# Covering a greasy helical face edged with charge: a minibinder against a bacterial plasmid stabilization protein

The target is the plasmid stabilization protein, from bacteria. The site in question is mostly helical and chemically mixed. Alanines, leucines and an isoleucine offer a greasy surface with little to hydrogen-bond, while arginines and glutamates nearby demand matching charges. A binder has to cover the first without leaving the second unpaired. Structures and binding verdicts alike are computed from predicted interfaces; nothing here was measured.

Target sequence: MSKPLQVEVSALAAAQILAAEAWWRLNRPKAPNAIREELERASSLLATQPQIGTRARNVSLLGVRRLHLARIRYDVYYRVVAMPKQLEILAFWHTSRGINPPI

Starting binder, 76 residues: NEESEEERKRFKRELIEKLKGLRKELKRRMKREGATEQSEQLLEALEEAISAFEKIKDVTSEEPRYYVKKMKKLMQ

Modelled complex:
Amino acid sequence: MSKPLQVEVSALAAAQILAAEAWWRLNRPKAPNAIREELERASSLLATQPQIGTRARNVSLLGVRRLHLARIRYDVYYRVVAMPKQLEILAFWHTSRGINPPI
Amino acid sequence: NEESEEERKRFKRELIEKLKGLRKELKRRMKREGATEQSEQLLEALEEAISAFEKIKDVTSEEPRYYVKKMKKLMQ
């Protein structure tokens, strides 16, 4: 029934995803595709159910939500925007970092 | 096979060179316009990606190409 939102990725998130994928492949070789697998699953889910993440209260940008990916210990920061209506992935952030993403 | 492996190694090298080009352009932009928290984090992520890609044997999927293209488009 619900039409999936088109997913766009910010430059920051794209760089963070690339870094995470390469790092994971180097340091977790028994599950080398885990980042890609979790992100594909998360993107698909968020495209139809963007409300499932929690509000990101630790960032200044309005309307940002966060989805925790427990298997890989990363958070996906995202929002739904209009014109065009789409899902923006804003940051891909390891949960062990002591600072918030700069969004 | 050996041809496939060589193609994957060439792909890895191509990606690394594209990432280094993006890093150079980002540094140029930061000098011209000033650094922000966002641009510094983008630079850090690029540095981390380059460093990690240099250490892995090869790249076995096309997905990294998508993210490189997104970064190039958004930085223009």

The binder works through helix 2, helix 3 and the loop between them. At the start, its Tyr67 covers the target's Val9, Ala14, Ile17 and Leu18, its Lys70 pairs with the target's Glu8, and its Glu44 pairs with the target's Arg97. This design is the first running best.

## Step 1: Gln38 to Val, Glu48 to Gln, Tyr67 to Phe

Introduce these three mutations together and what you get is a large predicted decline in binding, so the starting design stays the running best. On helix 2, Gln38 hydrogen-bonds to the backbone of the target's Pro102; Val38 makes no lasting contact, probably because its side chain cannot hydrogen-bond. Residue 48 only grazes the target either way. On helix 3, Phe67 keeps the target's Leu18 and adds Glu21, but loses Val9, Ala14 and Ile17. The three effects cannot be separated.

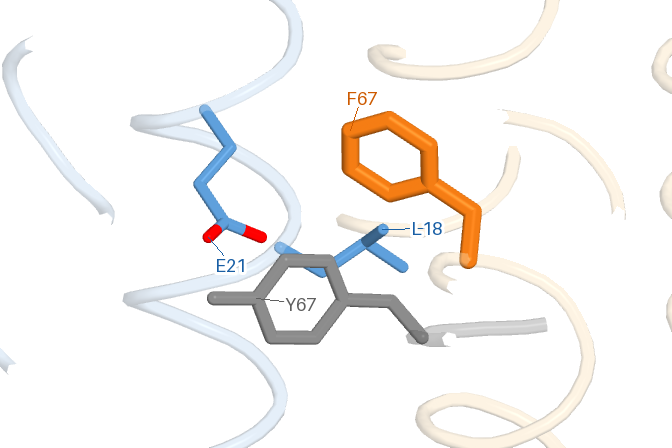
Tyr67 to Phe, with the old side chain in gray, the new one in orange and the target's Leu18 and Glu21 in blue; the old binder is laid onto the new pose. Each close-up shows one of several predicted models, with close polar atoms joined by dashes; the description keeps to bonds found in a majority of the models.

## Step 2: Phe53 to Ile, Asp58 to Gly, Tyr67 to Phe

Once these mutations are made, the binder is predicted to grip the target far more loosely than the running best does, and the starting design is kept. Late in helix 2, Phe53 touches the target's Leu18 and Ala22; Ile53 keeps only Leu18. Phe67 retains just Ala14 of its four partners. Glu63 gains a salt bridge with the target's Arg25, yet that does not rescue the design. Lost hydrophobic coverage is a plausible cause, though its source is not isolated.

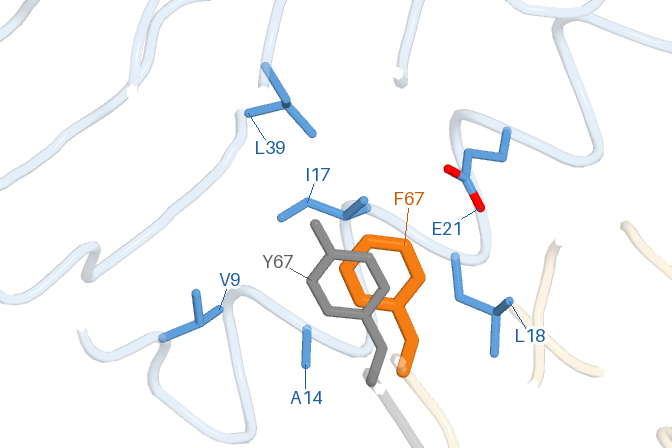
Tyr67 to Phe, shown with the target's Val9, Ala14, Ile17, Leu18, Glu21 and Leu39.

## Step 3: Glu37 to Pro, Ala45 to Asp

Once this double variant is adopted, the binder is predicted to bind the target about as before, and the running best is unchanged. Residue 37, near the start of helix 2, skims the target's Pro102 in both versions. Asp45 still rests against the target's Ala15 and Gln16, and adds a hydrogen bond to Gln16 and a salt bridge with Arg97. Meanwhile Glu44 loses its own salt bridge with that arginine. One charge pair seems to have replaced another.

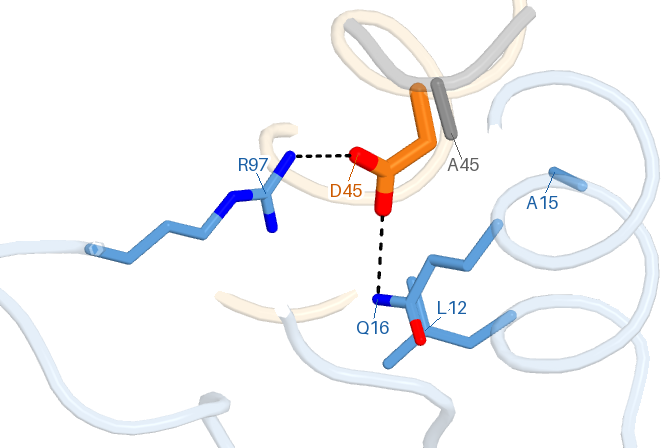
Ala45 to Asp, shown with the target's Leu12, Ala15, Gln16 and Arg97.

## Step 4: Ala52 to Tyr, Val68 to Leu, Lys70 to Tyr

Record for this triple mutation. Predicted outcome: large loss of affinity; the starting design remains the running best. On helix 2, Tyr52 keeps the target's Ala22 and reaches Trp23. On helix 3, Tyr70 gives up the salt bridge with the target's Glu8 and moves onto Val9, Ala14, Ile17 and Leu18, the patch Tyr67 serves in the running best. Leu68 makes no lasting contact, and the whole binder shifts. Leaving Glu8 without its opposite charge may contribute.

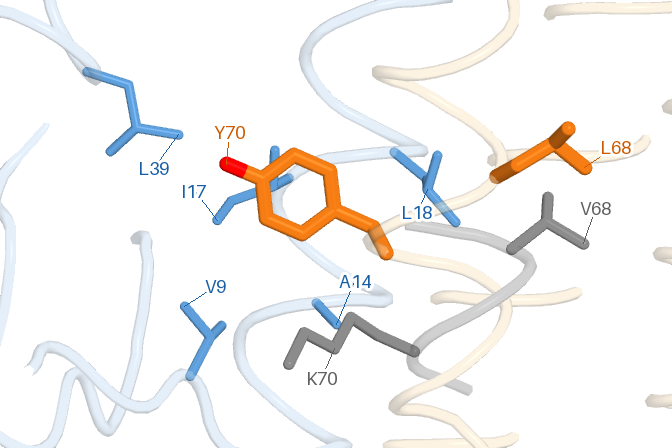
Lys70 to Tyr and Val68 to Leu, shown with the target's Val9, Ala14, Ile17, Leu18 and Leu39, the old binder laid onto the new pose.

## Step 5: Ala49 to Asn, Ala52 to Val

Introduce this pair and what you get is a large predicted decline in binding; the running best does not change. Both residues sit on helix 2, where Ala49 lies against the target's Leu18 and Ala19, and Ala52 against Ala22. The modelled complex is too uncertain to give contacts for either replacement. A polar asparagine facing a leucine and an alanine is a likely problem, but valine's share is unknown.

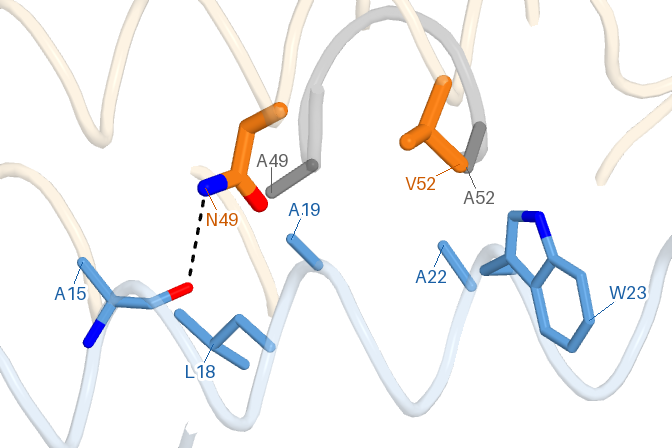
Ala49 to Asn and Ala52 to Val, shown with the target's Ala15, Leu18, Ala19, Ala22 and Trp23.

## Step 6: Leu42 to Met, Glu63 to Arg

Once these mutations are made, the binder is predicted to grip the target far more loosely than the running best does, so the start is retained. Leu42, on helix 2, touches the target's Ala11 and Leu12; Met42 lands on Glu21 and Ala22 in a different binding pose. Glu63, at the start of helix 3, lies against the target's Arg36, and Arg63 finds no stable partner. Repulsion between two arginines may be part of the reason.

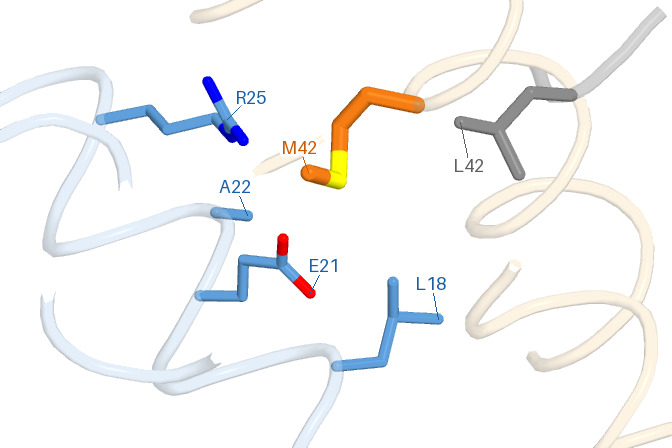
Leu42 to Met, shown with the target's Leu18, Glu21, Ala22 and Arg25, the old binder laid onto the new pose.

## Step 7: Glu37 to Pro, Met71 to Ala, Leu74 to Ile

Once this triple variant is adopted, the binder is predicted to bind the target more loosely, and the running best stands. Met71, on helix 3, covers the target's Ala11, Ala14 and Ala15; Ala71 holds none of them. Ile74 merely brushes Ala11 and Leu18, where Leu74 sat firmly on Ser10 and Ala11. The pose also shifts. Alanine is probably too small to replace methionine's hydrophobic surface, though the other mutations may matter too.

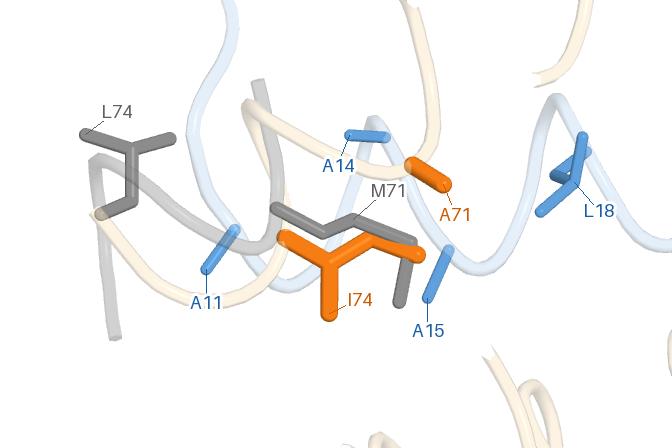
Leu74 to Ile and Met71 to Ala, shown with the target's Ala11, Ala14, Ala15 and Leu18, the old binder laid onto the new pose.

## Step 8: Phe53 to His, Tyr66 to Thr

Record for this double mutation. Predicted outcome: large loss of affinity; the starting design is still the running best. His53 touches the same target residues as Phe53, Leu18 and Ala22, but it is more polar and presumably suits them less well. On helix 3, Thr66 drops Tyr66's faint contact with the target's Val7 and Val9, and Lys70 loses its salt bridge with Glu8.

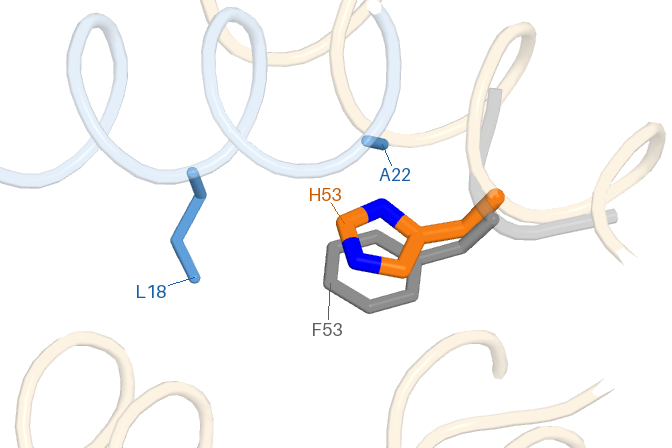
Phe53 to His, shown with the target's Leu18 and Ala22.

## Step 9: Gln41 to Tyr, Glu63 to Trp

Introduce this pair and what you get is no real predicted shift in binding, so the running best is kept. On helix 2, Tyr41 holds the target's Pro102 but loses Trp93 and the hydrogen bond to Arg97. Trp63 spreads across the target's Ile17, Glu21, Ile35, Arg36 and Leu39. Elsewhere, Glu44 loses its salt bridge with Arg97. The large aromatic surface gained at 63 may roughly offset these losses.

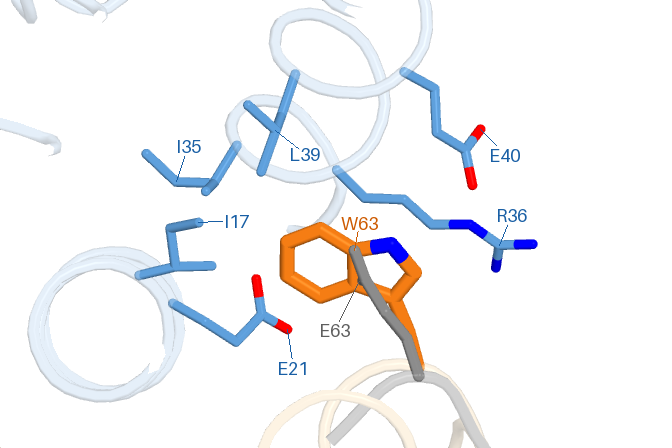
Glu63 to Trp, shown with the target's Ile17, Glu21, Ile35, Arg36, Leu39 and Glu40.

## Step 10: Gln41 to Ile, Phe53 to His, Tyr67 to Val

Once these mutations are made, the binder is predicted to grip the target far more loosely than the running best does, and the start carries on. Ile41 gains the target's Leu12 but gives up Trp93 and the hydrogen bond to Arg97. His53 again keeps Leu18 and Ala22. Val67 holds Ala14 and Leu18 but not Val9 or Ile17, plausibly because it is much smaller than tyrosine.

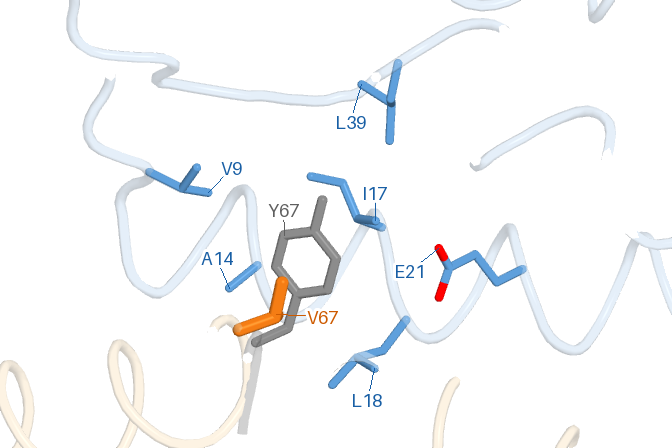
Tyr67 to Val, shown with the target's Val9, Ala14, Ile17, Leu18, Glu21 and Leu39.

## Step 11: Leu42 to His, Glu44 to Gln, Leu74 to Lys

Once this triple variant is adopted, the binder is predicted to bind the target far more loosely; the running best is unchanged. Leu42 and Leu74 both touch the target's Ala11, and Glu44 pairs with Arg97. No trustworthy pose emerges for the variant, so its contacts cannot be read. Polar or charged side chains in place of two leucines, and a neutral one facing Arg97, are all plausible culprits.

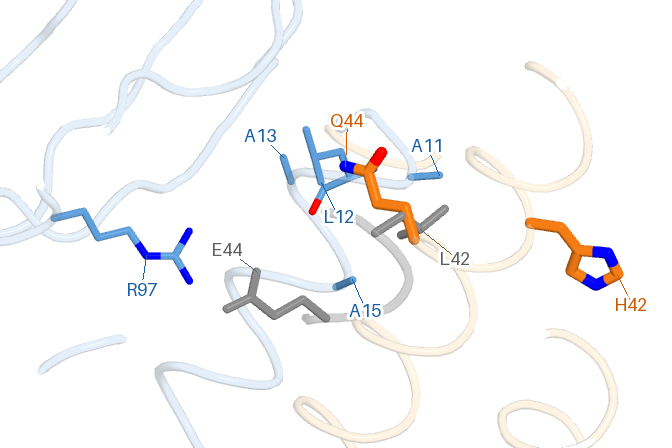
Leu42 to His and Glu44 to Gln, shown with the target's Ala11, Leu12, Ala13, Ala15 and Arg97, the variant laid onto the earlier design's pose.

## Step 12: Ala52 to Leu, Val59 to Leu

Record for this double mutation. Predicted outcome: gain of affinity; this variant becomes the running best, carrying Leu52 and Leu59 forward. On helix 2, Ala52 met only the target's Ala22, whereas Leu52 also reaches Ala19, Trp23 and Leu26. In the loop, Val59 had no lasting contact and Leu59 now lies against Arg25, which also accepts a new hydrogen-bond partnership with the binder's Ser61. Greater hydrophobic coverage is the likely reason, but the two leucines are not tested apart.

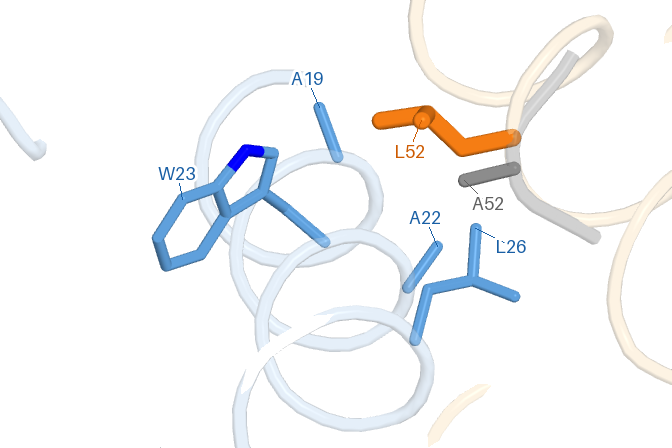
Ala52 to Leu, shown with the target's Ala19, Ala22, Trp23 and Leu26.

## Step 13: Gln38 to Glu, Gln41 to Glu, Glu48 to Gln

Introduce these three mutations and what you get is a predicted improvement in binding, and all three join the running best. Glu41 forms a salt bridge with the target's Arg97 and touches Leu12, Trp93 and Pro102; Gln41 had only Pro102 in the previous design. Glu38 loses the hydrogen bond to Pro102's backbone, and Gln48 loosens its hold on Ala19. The new opposite-charge pair at 41 is therefore the likeliest source of the gain, though it is not isolated.

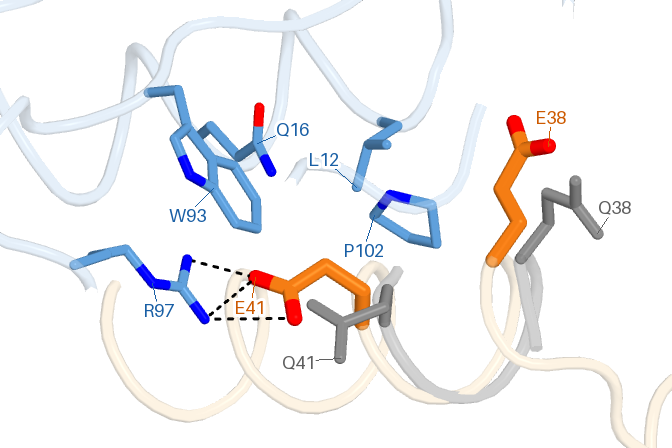
Gln41 to Glu and Gln38 to Glu, shown with the target's Leu12, Gln16, Trp93, Arg97 and Pro102.

## Step 14: Glu38 to Asp, Tyr67 to Glu

Once these mutations are made, the binder is predicted to grip the target far more loosely than the running best does, so the step 13 design is kept. Glu38 only skims the target's Leu12 and Pro102, while Tyr67 covers Val9, Ala14, Ile17 and Leu18. The model commits to no pose for the variant. A negative charge set against that greasy patch is the probable fault.

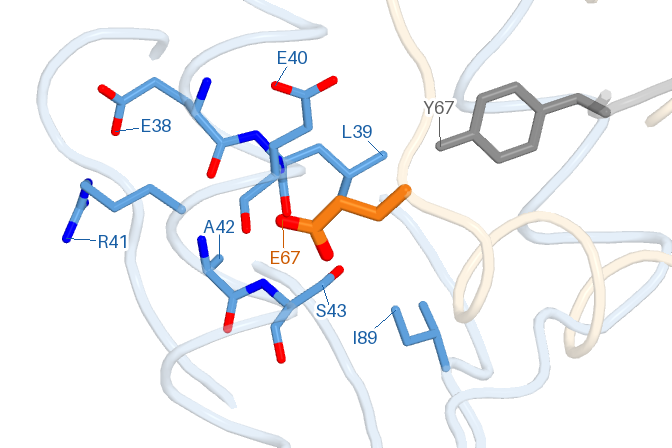
Tyr67 to Glu, shown with the target's Glu38, Leu39, Glu40, Arg41, Ala42, Ser43 and Ile89, the variant laid onto the earlier design's pose.

## Step 15: Glu38 to Ser, Ala49 to Gln

Once this double variant is adopted, the binder is predicted to bind the target far more loosely, and the step 13 design remains the running best. Ala49 rests on the target's Leu18 and Ala19. With Gln49 the predicted complex is again too unsure to read. Glutamine is both larger and more polar than alanine, which may not suit this spot; Ser38's part is unresolved.

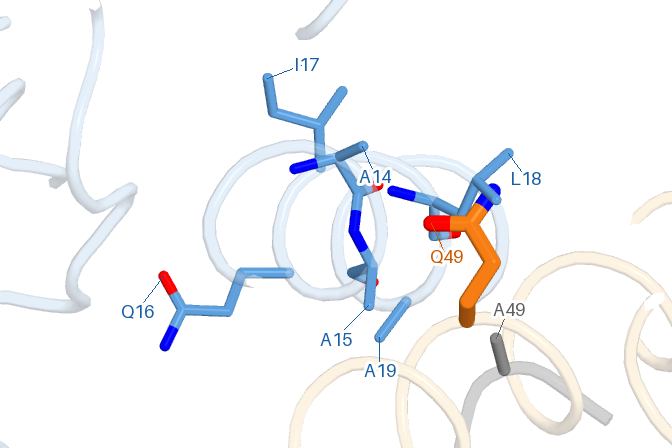
Ala49 to Gln, shown with the target's Ala14, Ala15, Gln16, Ile17, Leu18 and Ala19, the variant laid onto the earlier design's pose.

## Step 16: Leu52 to Ile, Glu63 to Gln, Leu74 to Met

Record for this triple mutation. Predicted outcome: large loss of affinity; the running best is unchanged. Ile52 keeps Leu52's contacts with the target's Ala22, Trp23 and Leu26. Gln63 trades the salt bridge with Arg36 for a hydrogen bond to Glu21, and Met74 keeps Ala11 but loses Ser10. Losing the charge pair at 63 may hurt, but these contacts do not fully explain so large a drop.

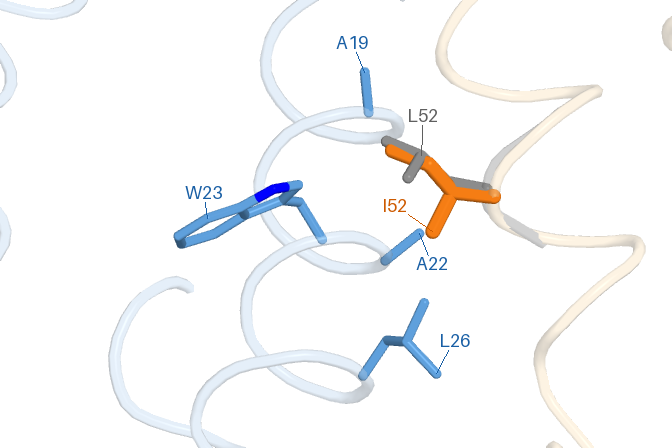
Leu52 to Ile, shown with the target's Ala19, Ala22, Trp23 and Leu26.

## The overall best

The best design is the one from step 13. It differs from the start by Gln38 to Glu, Gln41 to Glu, Glu48 to Gln, Ala52 to Leu and Val59 to Leu, and its predicted binding is far better than the start's.

Final binder: NEESEEERKRFKRELIEKLKGLRKELKRRMKREGATEESEELLEALEQAISLFEKIKDLTSEEPRYYVKKMKKLMQ

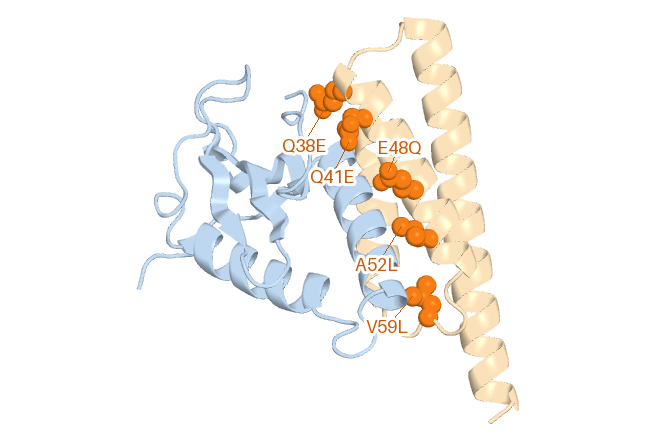
The whole final complex, with the target in pale blue, the binder in pale orange and the side chains that differ from the start as orange spheres.

## What this target wants from a binder

The predictions favor a hydrophobic core. Tyr67 suits the patch of Val9, Ala14, Ile17 and Leu18: Phe, Val and Glu there all appear only in variants that fare much worse. Phe53 belongs against Leu18 and Ala22, with Ile and His both in losing combinations. Leu42, Met71 and Leu74 cover the target's alanine-rich stretch, and every variant that changes them is predicted to weaken binding. Leu52 does best beside Ala22, Trp23 and Leu26, while Tyr, Val and Ile at that position all arrive in weaker designs.

Around that core, charge should be matched. Glu41 opposite Arg97 and Lys70 opposite Glu8 are the favored pairs. Glu63 suits Arg36, though Trp63 is tolerated in one combination.

Size matters too: position 49 favors a small alanine, and both polar replacements coincide with a lost pose. Position 45 is more forgiving, since Asp45 leaves predicted binding about level.

What to avoid, then, is polarity or charge against the greasy patches, and like charge near the arginines. Most mutations were tried in groups, so these are preferences inferred from predictions, not proven rules for single residues.